Client: My target is a DUF2288 domain-containing protein from Pseudomonadota, with this sequence: MDSSQHIEIPTYDKLLGETARVSWAEIERMFAVGRVVEVAEPLDLIDVAQAFADDDKDRVRDWMQAGQVGHLADHNAARWAADNSLELWAVVVSPWVLVQERSKR

My starting nanobody is: QWQLVESGGGLVQAGGSLRLSCTASGFTVSTNYMGWYRQTAGNEREWVAFIDRLGITNYADSVKGRFTISRDNAKNTVYLQMNSLKPEDTAVYYCATDEQEGFNYTFYWGQGTPVTVSS

Predicted starting complex, target first:
Amino acid sequence: MDSSQHIEIPTYDKLLGETARVSWAEIERMFAVGRVVEVAEPLDLIDVAQAFADDDKDRVRDWMQAGQVGHLADHNAARWAADNSLELWAVVVSPWVLVQERSKR
Amino acid sequence: QWQLVESGGGLVQAGGSLRLSCTASGFTVSTNYMGWYRQTAGNEREWVAFIDRLGITNYADSVKGRFTISRDNAKNTVYLQMNSLKPEDTAVYYCATDEQEGFNYTFYWGQGTPVTVSS
């Protein structure tokens, strides 16, 4: 194992504490540079964030192939931009901003 | 100190191909994330492609299926393979890395390499 590849991995509780509800205006810039990743229900946003932080490429690949995690599509970005009432939750695992839309009300 | 040097730009006919290179010094491309951007006269730089340390990539819709970002860790270099080029791909191409804090970022740019696609 190449020690230069080792990165300090945050705990689940740290990622949970860094998770916040966001508006589209707060993440729009990150979408414009291709860094917004959508996490589908029913996945746990923090579990997905942990896998990104752990460099668990196999889990991330599997979710992306299943369509459960993916780059935010233009049509969904437009919907998020148009409806300020949507409940969007985000956590940053640099360089990605992982975002999950949760059911209204 | 961080330094990024792009190369490989030039004049090419529509439908042709070109490979851009971005060689980094002062950091290792395998442990950082890198992007390609392009700029036409009078416009802001627009994002083209992105690769993270795991090899996860994303592309702007205008280049999907035609451009491929990749890296060679031994050469500390990131590439943009551009196929099926169109006149609208004419631009100065920049590679960049950034420092990100939350939802904000500060770019560190190379000098740019001009690409002209003639019809």

Where does it sit?

Consultant: It covers the target's helical stretch around M30 and V33, the loop residue R35, and the S94, P95 and W96 segment, reaching out to D55 and H71. Numbering is sequential along each chain, with no antibody scheme. All structures and outcomes here are computed rather than measured.

Client: Taking the best design so far as each round's baseline, is the binder worse after F50M+L54I+Y105I?

Consultant: No, it is predicted to bind far better, and becomes the baseline. In CDR2, M50 keeps the target's P95 and W96 but leaves R35, while I54 adds target K57 to its D55 contact. In CDR3, I105 keeps target M30 and trades R29 and V33 for R35. Aliphatic side chains may fit these surfaces better, but no single swap can take the credit.

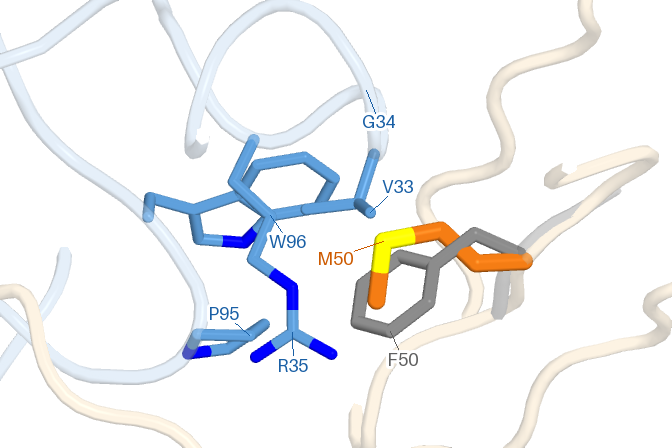
F50M is shown with the old side chain gray, the new one orange, and target residues including R35, P95 and W96 blue. Throughout, dashed lines are the polar contacts of just the one model drawn; some don't hold up in repeat predictions, and the text doesn't count them.

Client: Does Y33L+D52F+R53Y push affinity up or down?

Consultant: Far down, by prediction. The original residues rest against target S94 and P95, hydrogen-bond to W96 and form a salt bridge with D55. The variant cannot be placed reliably, so blaming the loss of polar groups is only an inference.

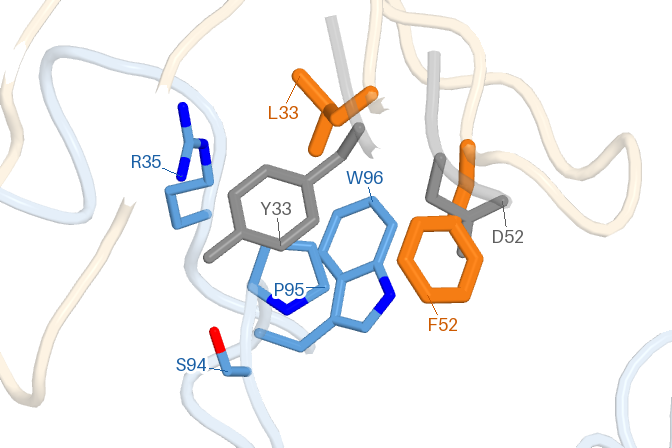
Y33L+D52F is shown with target R35, S94, P95 and W96.

Client: Is Y33F+D52E+I54F likely to hurt the interaction?

Consultant: Yes, the predicted damage is large. Binder F33 trades target S94 for R35, and F54 meets target K57 through a backbone hydrogen bond in place of packing. Binder E52 still touches target P95 and W96 but loses the hydrogen bond to W96. The longer acid may misplace its carboxylate, though the other swaps could contribute.

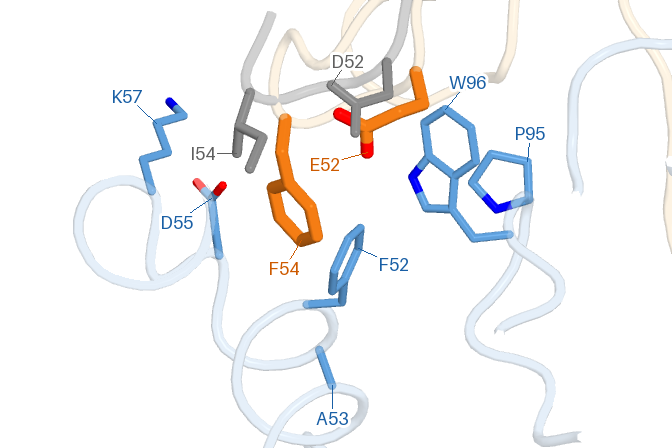
I54F+D52E is shown with target D55, K57, P95 and W96.

Client: Does F107I strengthen binding?

Consultant: No, modelled binding gets weaker. This CDR3 phenylalanine only grazes target R35, and isoleucine makes no lasting contact. Other contacts shift, with binder Y33 moving from target S94 to R35 and binder Q100 gaining a hydrogen bond to S94, but they don't clearly explain the loss.

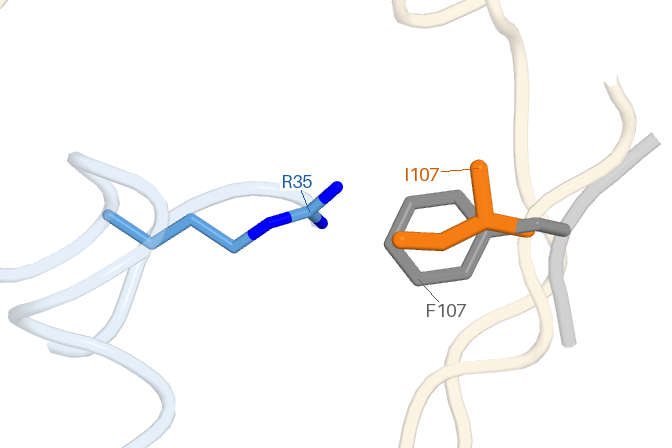
F107I is shown beside target R35.

Client: Say whether G102K+F103I hurts or helps.

Consultant: It hurts predicted binding. Binder position 102 just brushes target V92 either way. Binder F103, however, nestles among target V22, E26, I27, M30, V92 and V97, whereas isoleucine only skims R29 and M30. That largely hydrophobic pocket probably needs the broad ring to fill it, although F103I isn't tested alone.

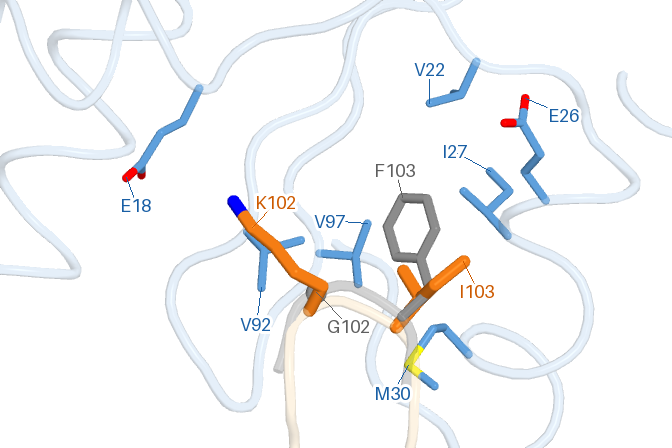
F103I+G102K is shown with target V22, E26, I27, M30, V92 and V97.

Client: True or false: with Q100N, the binder no longer binds as well as the baseline.

Consultant: True, it is expected to bind less well. In CDR3, Q100 hydrogen-bonds to target R35 and lies against S94 and P95. Asparagine makes only a hydrogen bond to S94. The amide is the same, so the missing methylene seems to cost useful reach.

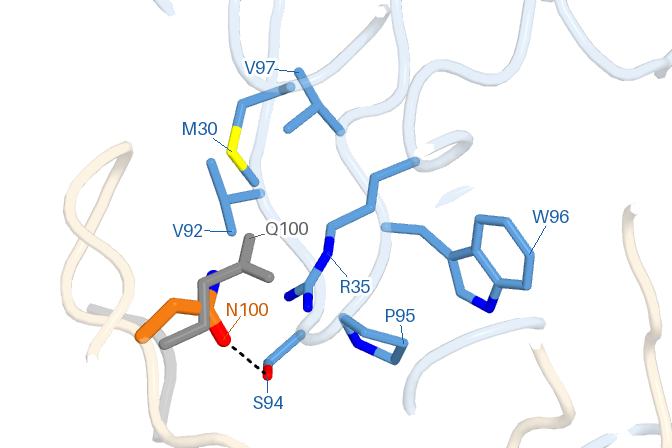
Q100N is shown with target R35, S94 and P95.

Client: Is the binder worse after Q100V+G102I+I105Y?

Consultant: Yes, it is predicted to bind far worse, and in a different pose. Binder V100 cannot make glutamine's hydrogen bond to target R35. Binder I102 now lies among target residues including F52, M64, H71 and W96, while Y105 leaves target M30 for the target's N-terminus. New contacts in a rearranged complex need not mean a better fit.

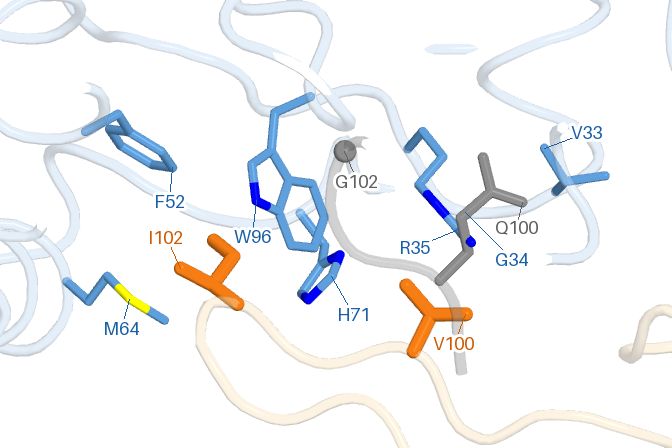
Q100V+G102I is shown with target R35, F52, M64, H71 and W96, with the old binder laid onto the new pose.

Client: Which way does M50F+R53K+I105P move affinity?

Consultant: Down, in the predictions. Binder F50 regains target R35, but K53 hardly reaches target D55, where arginine makes a salt bridge. Binder P105 keeps target M30 and exchanges R35 for R29. Proline may also constrain CDR3 awkwardly, but this round can't separate the causes.

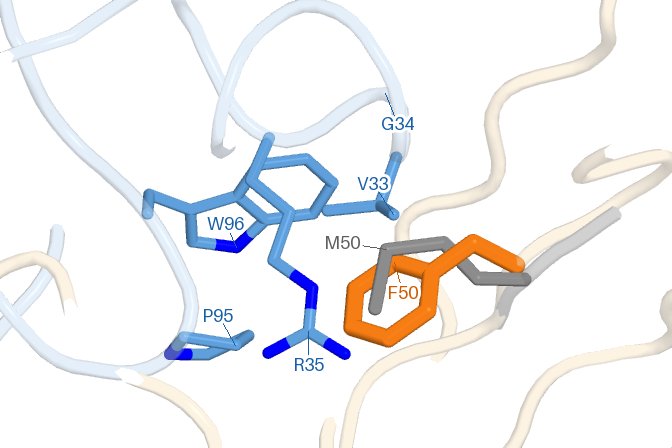
M50F is shown with target R35, P95 and W96.

Client: Is M50F alone likely to hurt?

Consultant: No, predicted binding stays about the same, and the baseline keeps M50. Both side chains cover target P95 and W96, with the ring adding R35. Binder R53 loses its salt bridge to target D55 at no evident net cost. This suggests the first round's gain owes more to L54I, Y105I or both.

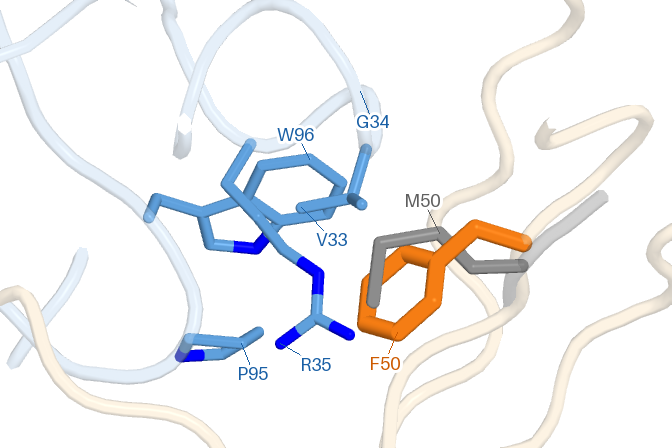
M50F is shown with target V33, G34, R35, P95 and W96.

Client: Does Y33T strengthen binding?

Consultant: Yes, it strengthens computed binding and joins the baseline. In CDR1, threonine keeps tyrosine's contact with target P95 and gives up S94. Elsewhere, binder N58 gains target W96 and binder F107 gains target V33, while I105 loses target R35. A smaller residue may let the neighbouring loops settle more comfortably.

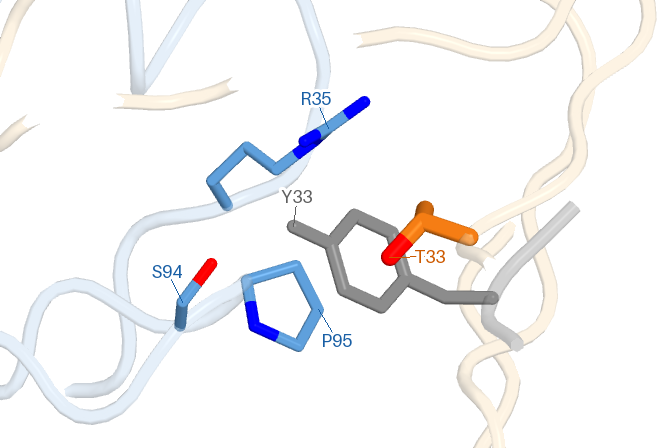
Y33T is shown with target R35, S94 and P95.

Client: Does T33V+M50F help or hurt?

Consultant: It hurts, according to the predictions. The contacts don't explain it: position 33 still touches target P95, and position 50 touches target R35, P95 and W96 both before and after. Since M50F is neutral on the earlier baseline, I suspect replacing threonine's hydroxyl with a methyl group, but that is an inference.

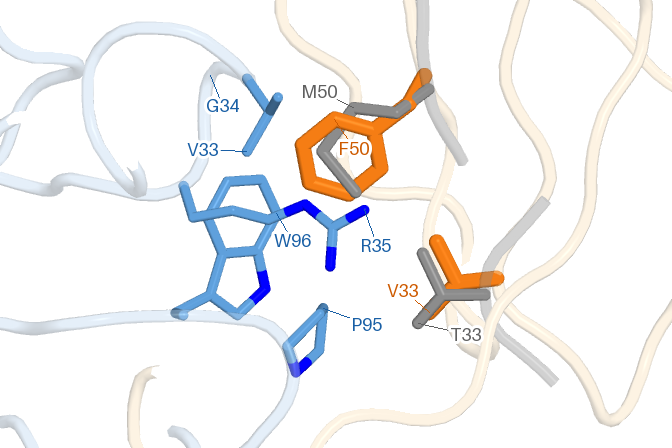
M50F+T33V is shown with target R35, P95 and W96.

Client: True or false: D52E+D98S leaves the binder weaker than the baseline.

Consultant: True, predicted binding is far weaker. In the baseline, binder D52 hydrogen-bonds to target W96, and D98 in CDR3 pairs with the positive charge of target R35. Lengthening one acid and removing the other plausibly disturbs both anchors, but the variant has no dependable pose to inspect.

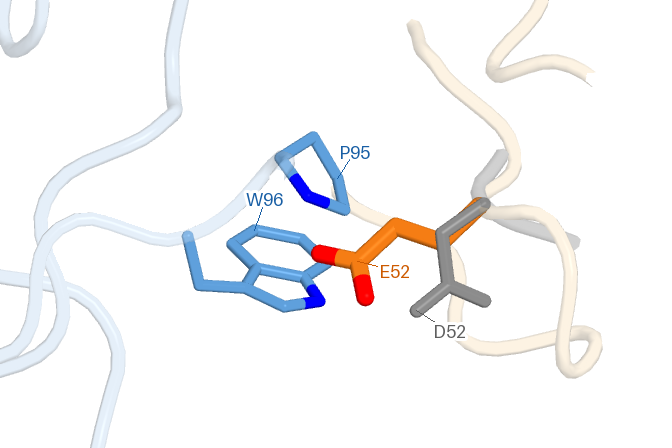
D52E is shown with target P95 and W96, with the variant laid onto the earlier design's pose.

Client: Is it a worse binder after D52I+N58H?

Consultant: Yes, modelled binding is far worse. Binder I52 still touches target P95 and W96, but its side chain cannot hydrogen-bond. Binder H58 keeps target W96 while losing asparagine's bond to the G34 backbone and its contact with H71. The salt bridge from binder R53 goes too. Packing alone apparently can't replace these directional contacts.

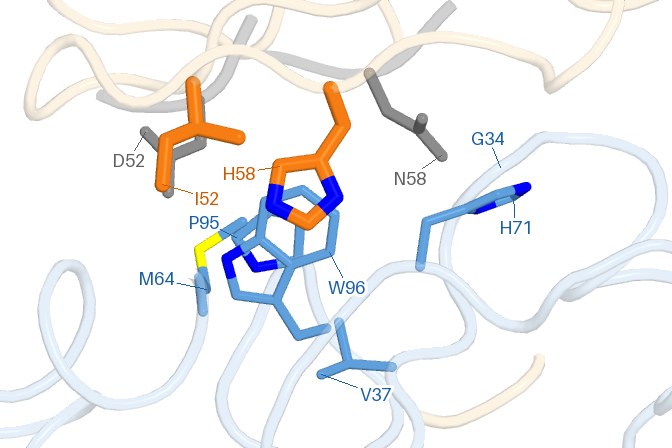
N58H+D52I is shown with target G34, H71, P95 and W96.

Client: In your opinion, does I56F push affinity up or down?

Consultant: Neither, it seems from the predictions, so the baseline stands. In CDR2, I56 touches only target W96, while phenylalanine also reaches target F52, K57 and V60. The wider contact brings no clear gain, for reasons the contacts don't reveal.

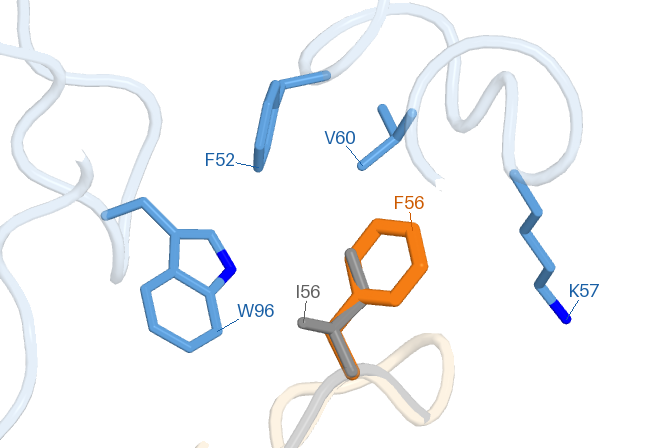
I56F is shown with target F52, K57, V60 and W96.

Client: Would G55D+I56L hurt the interaction?

Consultant: No, it is expected to help, and both swaps enter the baseline. Binder L56 extends from target W96 to F52, M64 and H71, a largely nonpolar patch that may suit leucine's shape. The binder's new D55 has no persistent target contact, though it could influence the loop, and binder R53 gains a hydrogen bond to the target's S94 backbone. Either swap could be responsible.

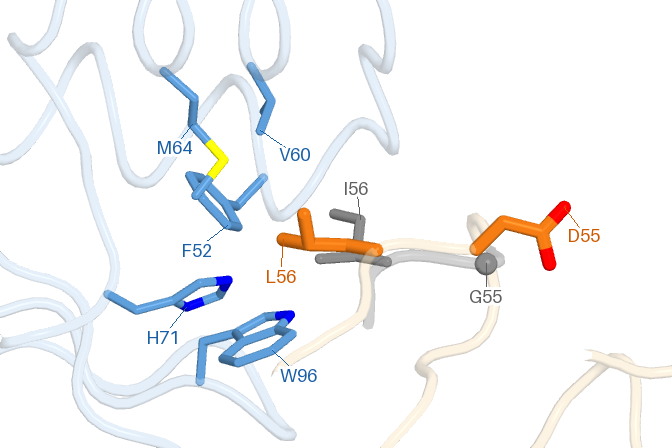
I56L+G55D is shown with target F52, M64, H71 and W96.

Client: Does R53Y+D98E+Q100V strengthen binding?

Consultant: No, computed binding gets much weaker. Binder Y53 keeps the bond to the target's S94 backbone but loses the salt bridge to target D55. Binder E98 still pairs with target R35, whereas V100 loses its hydrogen bond there and keeps only P95. The polar losses may add up, but none is isolated.

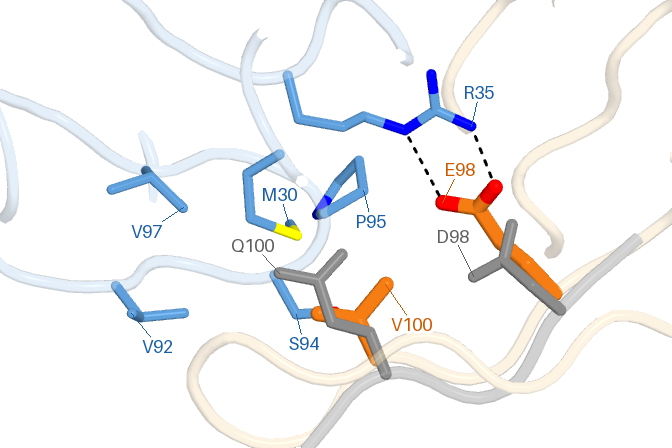
Q100V+D98E is shown with target R35, S94 and P95.

Client: Which design comes out best overall?

Consultant: The one carrying Y33T+F50M+L54I+G55D+I56L+Y105I. It is predicted to bind far better than the start, with a confidently modelled interface. Its sequence is: QWQLVESGGGLVQAGGSLRLSCTASGFTVSTNTMGWYRQTAGNEREWVAMIDRIDLTNYADSVKGRFTISRDNAKNTVYLQMNSLKPEDTAVYYCATDEQEGFNITFYWGQGTPVTVSS

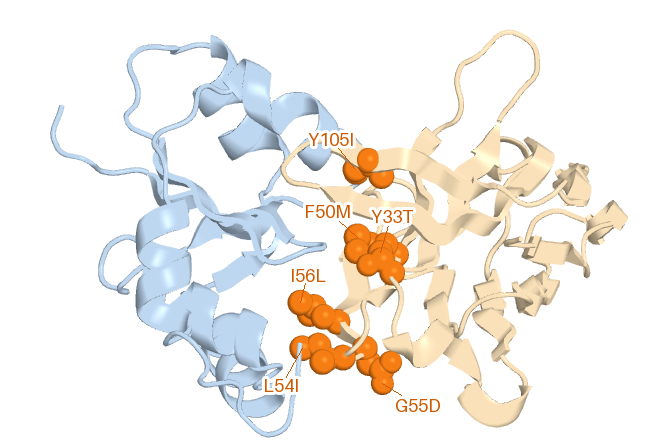
The whole final complex is shown with the target pale blue, the binder pale orange, and side chains that differ from the start as orange spheres.

Client: So what does this target want from a binder?

Consultant: The predictions favor hydrophobic packing framed by well-placed polar groups. For packing, they favor aromatic F103 in the pocket by target I27, M30 and V92, aliphatic I105 beside target M30, and L56 against target F52, M64 and W96. Binder I54 lies along target D55 and K57, framework W47 covers target V33 and G34, and position 50 accepts methionine or, at least alongside Y33, phenylalanine. Small, polar threonine does best at binder position 33.

The favored polar set is binder D52 for target W96, N58 for the target's G34 backbone, D98 and Q100 for target R35, and R53 for target D55 and S94. Much of that evidence comes from combined swaps, so individual shares are uncertain. The predictions argue against shortening Q100, trading the rings at 103 or 107 for isoleucine, or making the polar set hydrophobic. Every variant that replaces binder D52 fares far worse, even when glutamate preserves the charge.